The target is a YfcL family protein from Pistricoccus aurantiacus.

Target sequence: MSHPQRCEPIIRHVKISFQDTGDHDTMTDPLADRAAAIHEALRHMENHADEDQLFALGYLIPQVPLVMEMAEYEPENVEPEDFDALFAEWLEGTFAEDAMSPQDRGQILMLWLEACQLADAA

Starting nanobody, numbered sequentially along the chain: QVQLVESGGGLVQPGGSLRLSCAASGSRFGRLGMGWYRQAPGKQRELVAHIIIGSYTNYADSVKGRFTISRDNAKNTVYLQMNSLKPEDTAVYYCNELRVGSGTGEPPKEPPGDSWGQGTQVTVSS

Structure prediction before any mutation:
């Protein structure tokens, strides 16, 4: 199988495999796979959310692909859990930039934790 | 399989201090949210402090201002600094991951019964 503090900036390499056996048939990316699972969990939560949660989920959902677009790493050097740490660090920065209230930070973080736990169960 | 090892308990006089440690193994266990729980004889286990990510903390009213939870992600270790201890703090202390309800924003829930470590005894007595 198998973080800014954990994921050193590494330029992501893209392999194009056509007519070539390559090393393995597919490129495995544990960070991208984790991010996709969490993104799906968040969208599922949004479909079942009450109105009080929609703003917090709308805050979280678009940031998942944004964090993945900005992440720099080699897939063989990361584990799925590194995404959770990377995203958490991103959120702390975003909360500070947005001057987010402690109450809103708390709600967002609890929904984030729920999404992570749902993705673990999937 | 995750192993939870609590340590740092002991016998202390009222007003004293103790620092509990919780070492967790496992790549994913409790990475985002961890809590300290306690169970006094004849009582239900209660959450006394939790930490989300690395710095977002919450405390039970009975321990606010006296207890501090912290986390060292590099060591995969969670701490509970307990100051101004009182006899009513006497309990076995446990660490575990936080569990949350589906989509409601409810307070963290207690983990399943088979996930707990042995705990560490804290006794506050003159």
């Amino acid at each position: 199988m198998s973080h800014p503090q954990r994921c050193e900036p590494i330029i992501r390499h893209v392999k194009i495999s056509f007519q070539d056996t390559g090393d393995h048939d597919t490129m495995t990316d544990p960070l991208a796979d984790r991010a996709a699972a969490i993104h799906e969990a968040l969208r599922h939560m949004e479909n079942h959310a009450d109105e009080d949660q929609l703003f917090a989920l709308g805050y979280l959902i678009p940031q998942v692909p944004l964090v993945m677009e900005m992440a720099e790493y080699e897939p063989e050097n990361v584990e799925p859990e590194d995404f959770d740490a990377l995203f958490a660090e991103w959120l702390e920065g975003t909360f500070a930039e947005d001057a987010m209230s402690p109450q809103d930070r708390g709600q967002i973080l609890m929904l984030w934790l729920e999404a992570c736990q749902l993705a673990d169960a999937a | 399989q995750v192993q939870l090892v609590e340590s740092g308990g002991g016998l202390v006089q009222p007003g004293g201090s103790l620092r509990l440690s919780c070492a967790a193994s496992g790549s994913r266990f409790g990475r985002l949210g961890m809590g300290w729980y306690r169970q006094a004889p004849g009582k239900q286990r209660e959450l006394v402090a939790h930490i989300i990510i690395g710095s977002y903390t919450n405390y039970a009213d009975s321990v606010k201002g006296r207890f501090t939870i912290s986390r060292d992600n590099a060591k995969n270790t969670v701490y509970l600094q307990m100051n101004s201890l009182k006899p009513e703090d006497t309990a076995v202390y446990y660490c575990n991951e936080l569990r949350v309800g589906s989509g409601t924003g409810e307070p963290p829930k207690e983990p399943p019964g088979d996930s707990w470590g042995q705990g560490t005894q804290v006794t506050v007595s003159s």

All structures and binding outcomes here are computed predictions, and none has been measured.

Which way does predicted affinity move with Ser102Arg in the binder's CDR3? Upward. Serine only grazes target Glu114, whereas the longer arginine hydrogen-bonds to the backbone of target His48. That added reach may explain the gain, although binder Arg28 loses a salt bridge to target Glu81. This variant becomes the parent sequence, on which the next step builds.

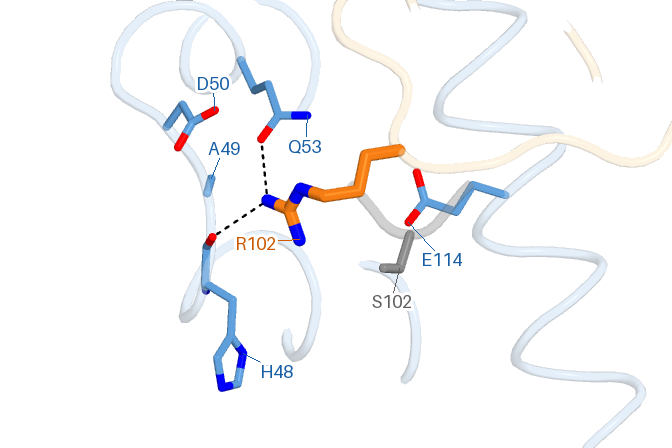
Ser102Arg near target His48, Gln53 and Glu114, with the old side chain gray, the new one orange and target residues blue. Throughout, dashed lines are the polar contacts of just the one model drawn; a bond that most other predictions lack is treated as absent in the text.

Is Gly101Tyr, also in CDR3, likely to strengthen binding? No, it probably weakens it. The glycine lies lightly against target Glu114, and with tyrosine the complex cannot be placed reliably. The loop may need glycine's flexibility or small size. The parent sequence stays.

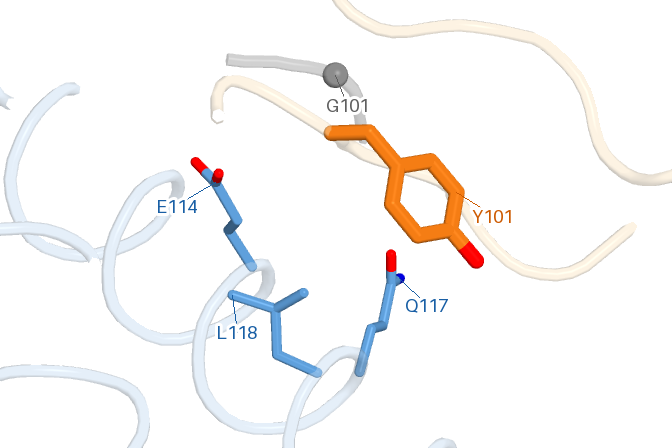
Gly101Tyr near target Glu114, Gln117 and Leu118.

Do the CDR3 mutations Arg99Leu and Gly103Trp together predict a stronger binder, a weaker binder or no change? A weaker binder. In the parent sequence, Arg99 skims target Gln117 and Gly103 makes a backbone hydrogen bond with target Glu114. The variant has no dependable binding position. Tryptophan could crowd the loop, but this step cannot separate the two mutations, and both are dropped.

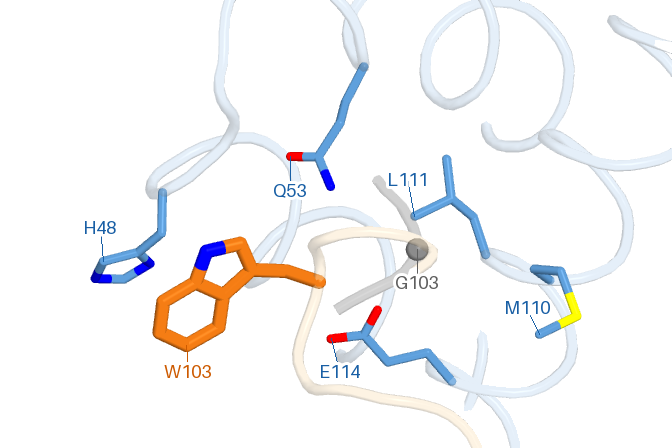
Gly103Trp, overlaid on the earlier pose, near target Gln53, Met110 and Glu114.

How should Gly54Gln in CDR2 rank against the parent sequence in predicted binding? Above it. Both residues make a backbone hydrogen bond with target Glu92. With glutamine, binder Ser55 adds another to Glu92, and binder Ile53 reaches target Phe95. The benefit may therefore come from settling the loop into a better shape. Gln54 is carried forward.

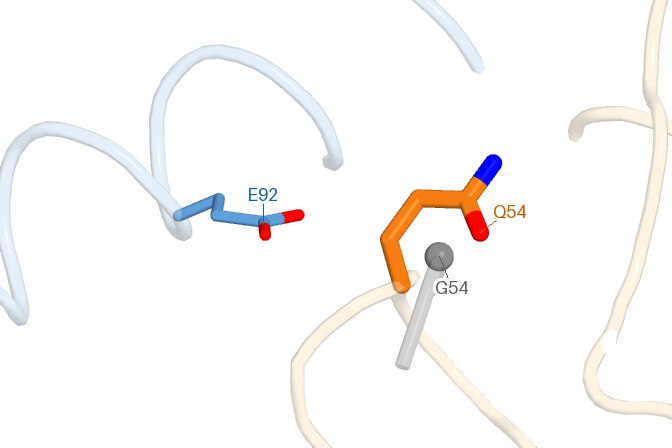
Gly54Gln beside target Glu92.

Is pairing Ile52Phe in CDR2 with Val100Glu in CDR3 bad news for predicted binding? Yes, very bad news. Ile52 sits against target Leu109, Met110 and Leu113, while Val100 contacts target Leu113 and Glu114 and makes a backbone hydrogen bond with Gln117. No reliable arrangement emerges for the variant. Phenylalanine may be too bulky, and glutamate brings a negative charge beside Glu114, but either or both could be responsible. Neither is kept.

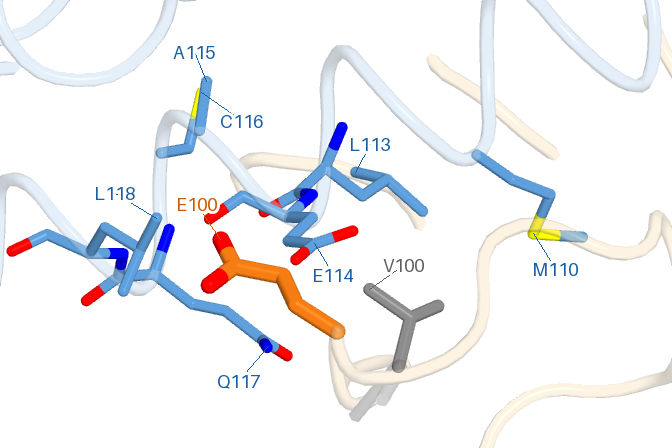
Val100Glu, overlaid on the earlier pose, near target Met110, Leu113, Glu114 and Gln117.

Is Tyr56Pro in CDR2 likely to hurt the interaction? Yes, it likely does. Tyrosine lies across target Arg105, Gly106 and Leu109, whereas proline makes no lasting contact. Binder Ser55 also loses its hydrogen bonds to target Glu92. Losing the ring and constraining the backbone probably outweigh a few new contacts elsewhere, and Tyr56 stays.

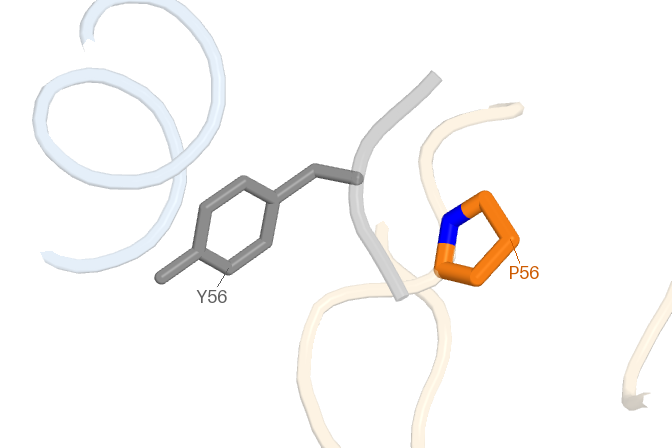
Tyr56Pro, with the old binder overlaid on the new pose and no target residue close enough to draw.

Where does predicted affinity go with Pro108Thr in CDR3? It stays about where it is. Proline touches target Met110 and threonine does not hold that contact, but binder Pro107 takes it over, which may cushion the loss. The parent sequence is unchanged.

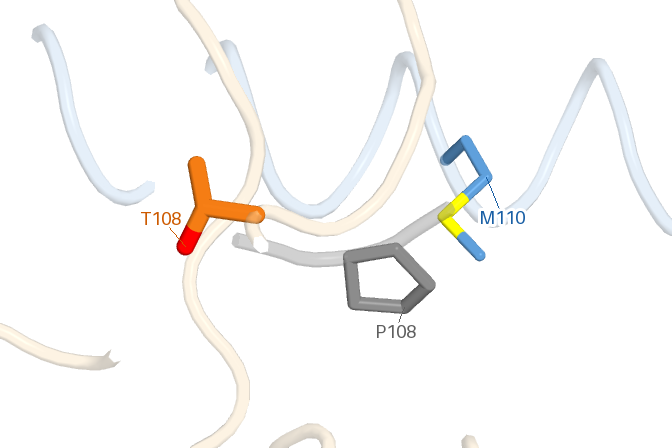
Pro108Thr near target Met110.

Is Arg31Glu in CDR1 likely to improve binding? No, it probably weakens it. Despite lying near the like charge of target Arg34, the binder's arginine forms salt bridges with target Asp84 and Asp120. Glutamate loses both and only brushes target Glu81. A negative charge seems poorly suited to this acidic patch, so Arg31 remains.

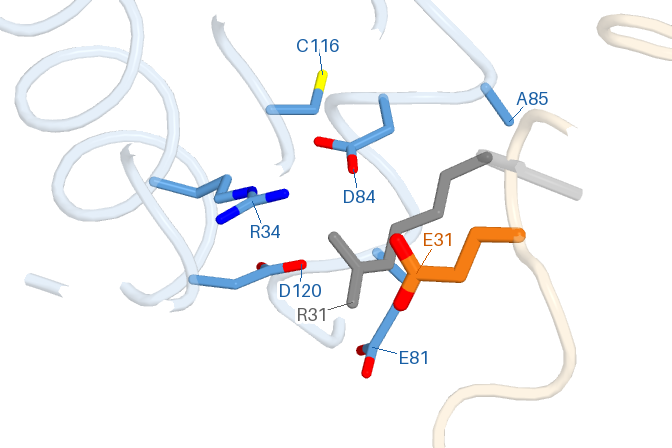
Arg31Glu among target Arg34, Glu81, Asp84 and Asp120.

Is the prediction for Ser27Pro in CDR1 stronger binding, weaker binding or no change? Essentially no change. Serine has only faint contact with target Glu79 and Glu81, and proline has equally faint contact with Glu81. This position appears to contribute little, and the mutation is not adopted.

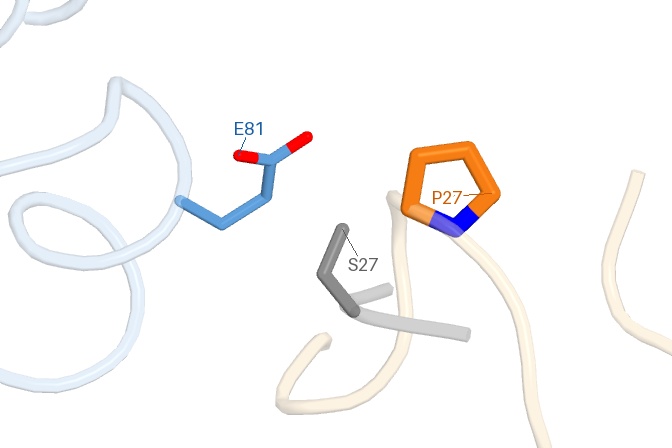
Ser27Pro near target Glu81, with the old binder overlaid on the new pose.

Where does Ile53Gly in CDR2 rank against the parent sequence in modelled binding? Far below it. Isoleucine nestles against target Glu92, Phe95 and Leu109. Glycine has no side chain to fill that space, and the binder shifts, losing the backbone hydrogen bond from its Ser55 to Glu92. Ile53 looks like a hydrophobic anchor and is retained.

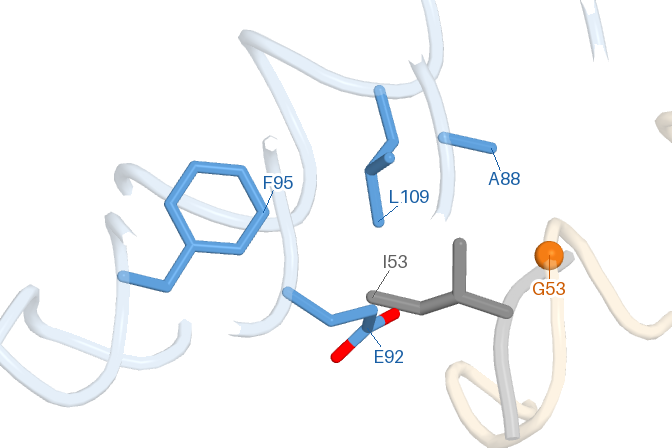
Ile53Gly near target Ala88, Glu92, Phe95 and Leu109.

Does Ile53Pro, at the same position, spell trouble for predicted binding? Yes, serious trouble. In place of isoleucine's fit against target Glu92, Phe95 and Leu109, there is no trustworthy model of the complex. Proline is nonpolar, but its ring folds back onto the backbone and restricts it. Together with the glycine result, this suggests that the site needs a side chain that projects into it. Ile53 stays.

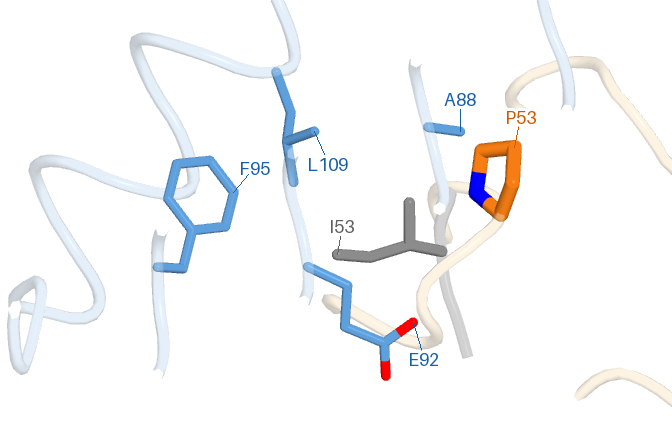
Ile53Pro near target Ala88, Glu92, Phe95 and Leu109.

Is Tyr56Trp in CDR2 expected to harm the interaction? Yes, it likely does. Tryptophan meets the same target residues as tyrosine, Arg105, Gly106 and Leu109, and the binder even gains contacts elsewhere. The contacts do not explain the decline. Tyrosine, favored over both proline and this larger ring, is kept.

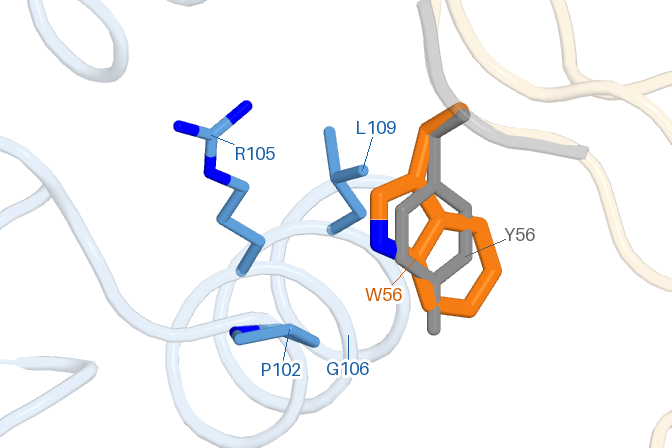
Tyr56Trp near target Pro102, Arg105, Gly106 and Leu109.

In which direction does Arg28Asn in CDR1 move predicted affinity? Upward. Arginine touches target Glu81 and forms a salt bridge with target Asp120. Asparagine keeps the Glu81 contact and trades the bridge for a hydrogen bond to target Asp82. A short polar side chain may fit better here, especially as binder Arg31 already pairs with Asp120. Asn28 joins the parent sequence.

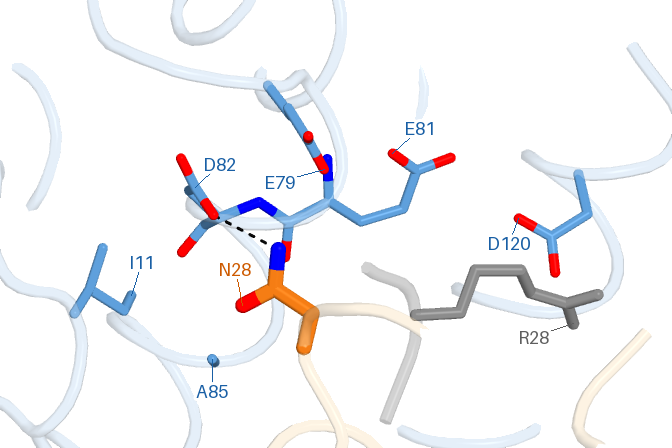
Arg28Asn near target Glu81, Asp82 and Asp120.

Is Val100Pro in CDR3 likely to tighten binding? No, it probably loosens it. Proline keeps valine's contacts with target Leu113 and Glu114 and adds Met110, but it touches target Gln117 without valine's backbone hydrogen bond. Proline has no backbone NH to donate, which may account for the loss, even though binder Leu98 picks up a bond to Gln117. Val100 stays.

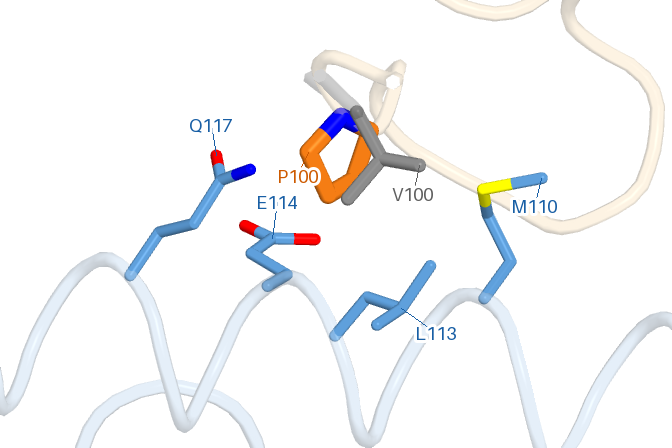
Val100Pro near target Met110, Leu113, Glu114 and Gln117.

Should Arg31Thr in CDR1 be expected to bind more strongly, more weakly or the same? Much more weakly. Threonine still touches target Asp84 and Ala85, but it loses arginine's Glu81 contact and the salt bridges to Asp84 and Asp120. Binder Ser55 also lets go of target Glu92. Even a neutral replacement is costly, which points to the value of arginine's charge and reach. The mutation is dropped.

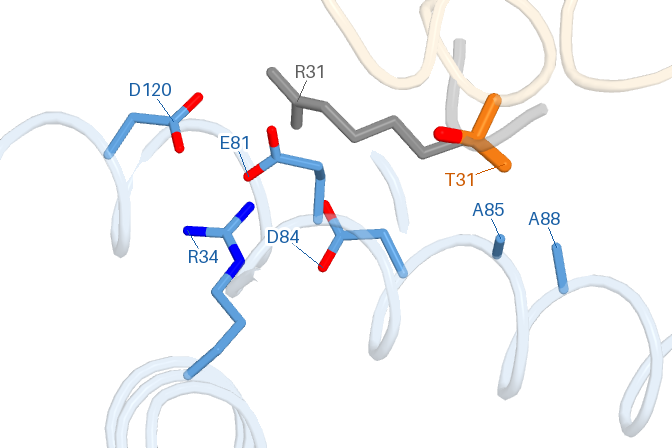
Arg31Thr among target Arg34, Glu81, Asp84, Ala85 and Asp120.

How does Arg31Glu rank in predicted binding now that the parent sequence carries Asn28? Far below the parent. Glutamate rests against target Asp84 and Ala85 without either salt bridge, and CDR2 loses contacts with target Glu92, Phe95 and Leu113. The drop is larger than before, perhaps because binder Arg28 is no longer there to pair with target Glu81, as it does in the earlier glutamate variant. Arg31 is kept.

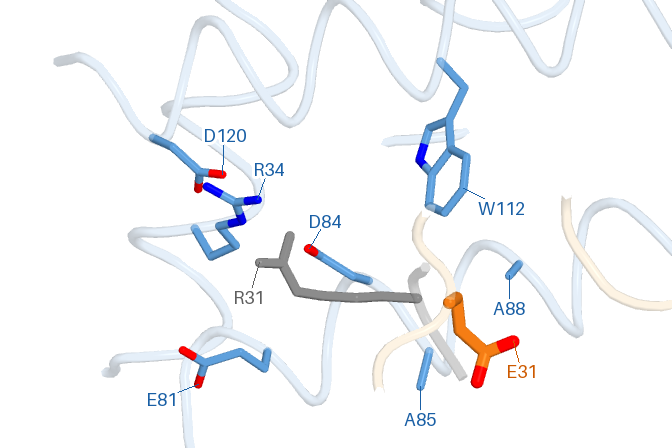
Arg31Glu among target Arg34, Glu81, Asp84, Trp112 and Asp120.

Are Gly30Arg in CDR1 and Arg102Ser in CDR3, taken together, bad news for predicted binding? No, they are good news. Glycine only grazes target Ala85 and Ala88, while arginine settles against Ala85 and adds positive charge near an acidic surface, though without a salt bridge. Position 102 returns to its starting serine, and its contact with target Glu114 becomes slight. Binder Val100 gains target Met110 as binder Ile52 loses it. Neither mutation can be credited alone, and both are kept.

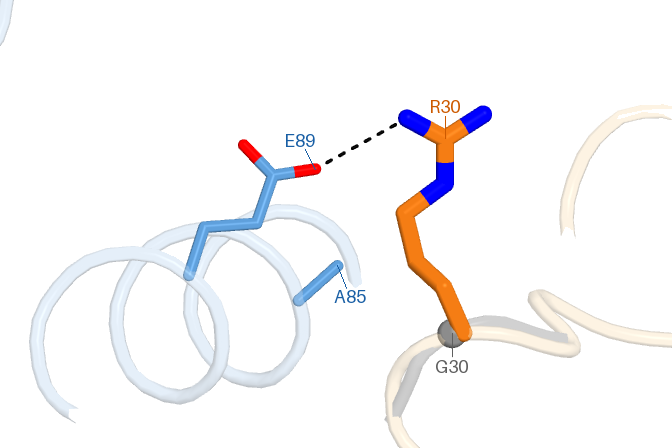
Gly30Arg near target Ala85 and Glu89.

This variant is the best design overall. It differs from the start by Arg28Asn, Gly30Arg and Gly54Gln, has a confidently modelled interface and is predicted to bind far better.

Final sequence: QVQLVESGGGLVQPGGSLRLSCAASGSNFRRLGMGWYRQAPGKQRELVAHIIIQSYTNYADSVKGRFTISRDNAKNTVYLQMNSLKPEDTAVYYCNELRVGSGTGEPPKEPPGDSWGQGTQVTVSS

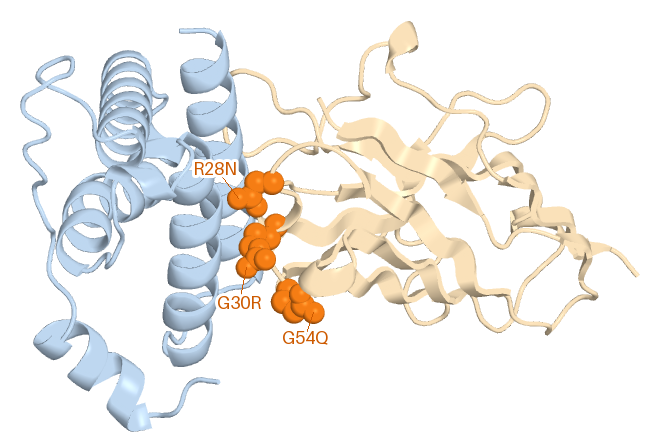
The whole final complex, with the target pale blue, the binder pale orange and side chains that differ from the start as orange spheres.

The predictions favor a binder that meets both the acidic and the hydrophobic parts of this helical surface. In CDR1, Arg31 supplies a long, positive side chain for target Asp84 and Asp120, and neither threonine nor glutamate replaces it. Positive charge is not favored everywhere, since binder position 28 does better with asparagine bonding to target Asp82. Arg30 is supported only in combination with Ser102.

In CDR2, the predictions favor a projecting hydrophobic side chain, Ile53, against target Phe95 and Leu109, with Ile52 alongside covering Leu109 and Leu113. Binder Gln54 and Ser55 hydrogen-bond to target Glu92, and Tyr56 covers target Arg105, Gly106 and Leu109. In CDR3, Val100 combines a compact fit against target Met110 and Leu113 with a backbone hydrogen bond to Gln117.

Binder positions 27 and 108 tolerate the mutations tried. The predictions argue against proline at 53, 56 or 100, glycine at 53, tryptophan at 56 and tyrosine at 101, and they give reason for caution with the pairs Ile52Phe with Val100Glu and Arg99Leu with Gly103Trp.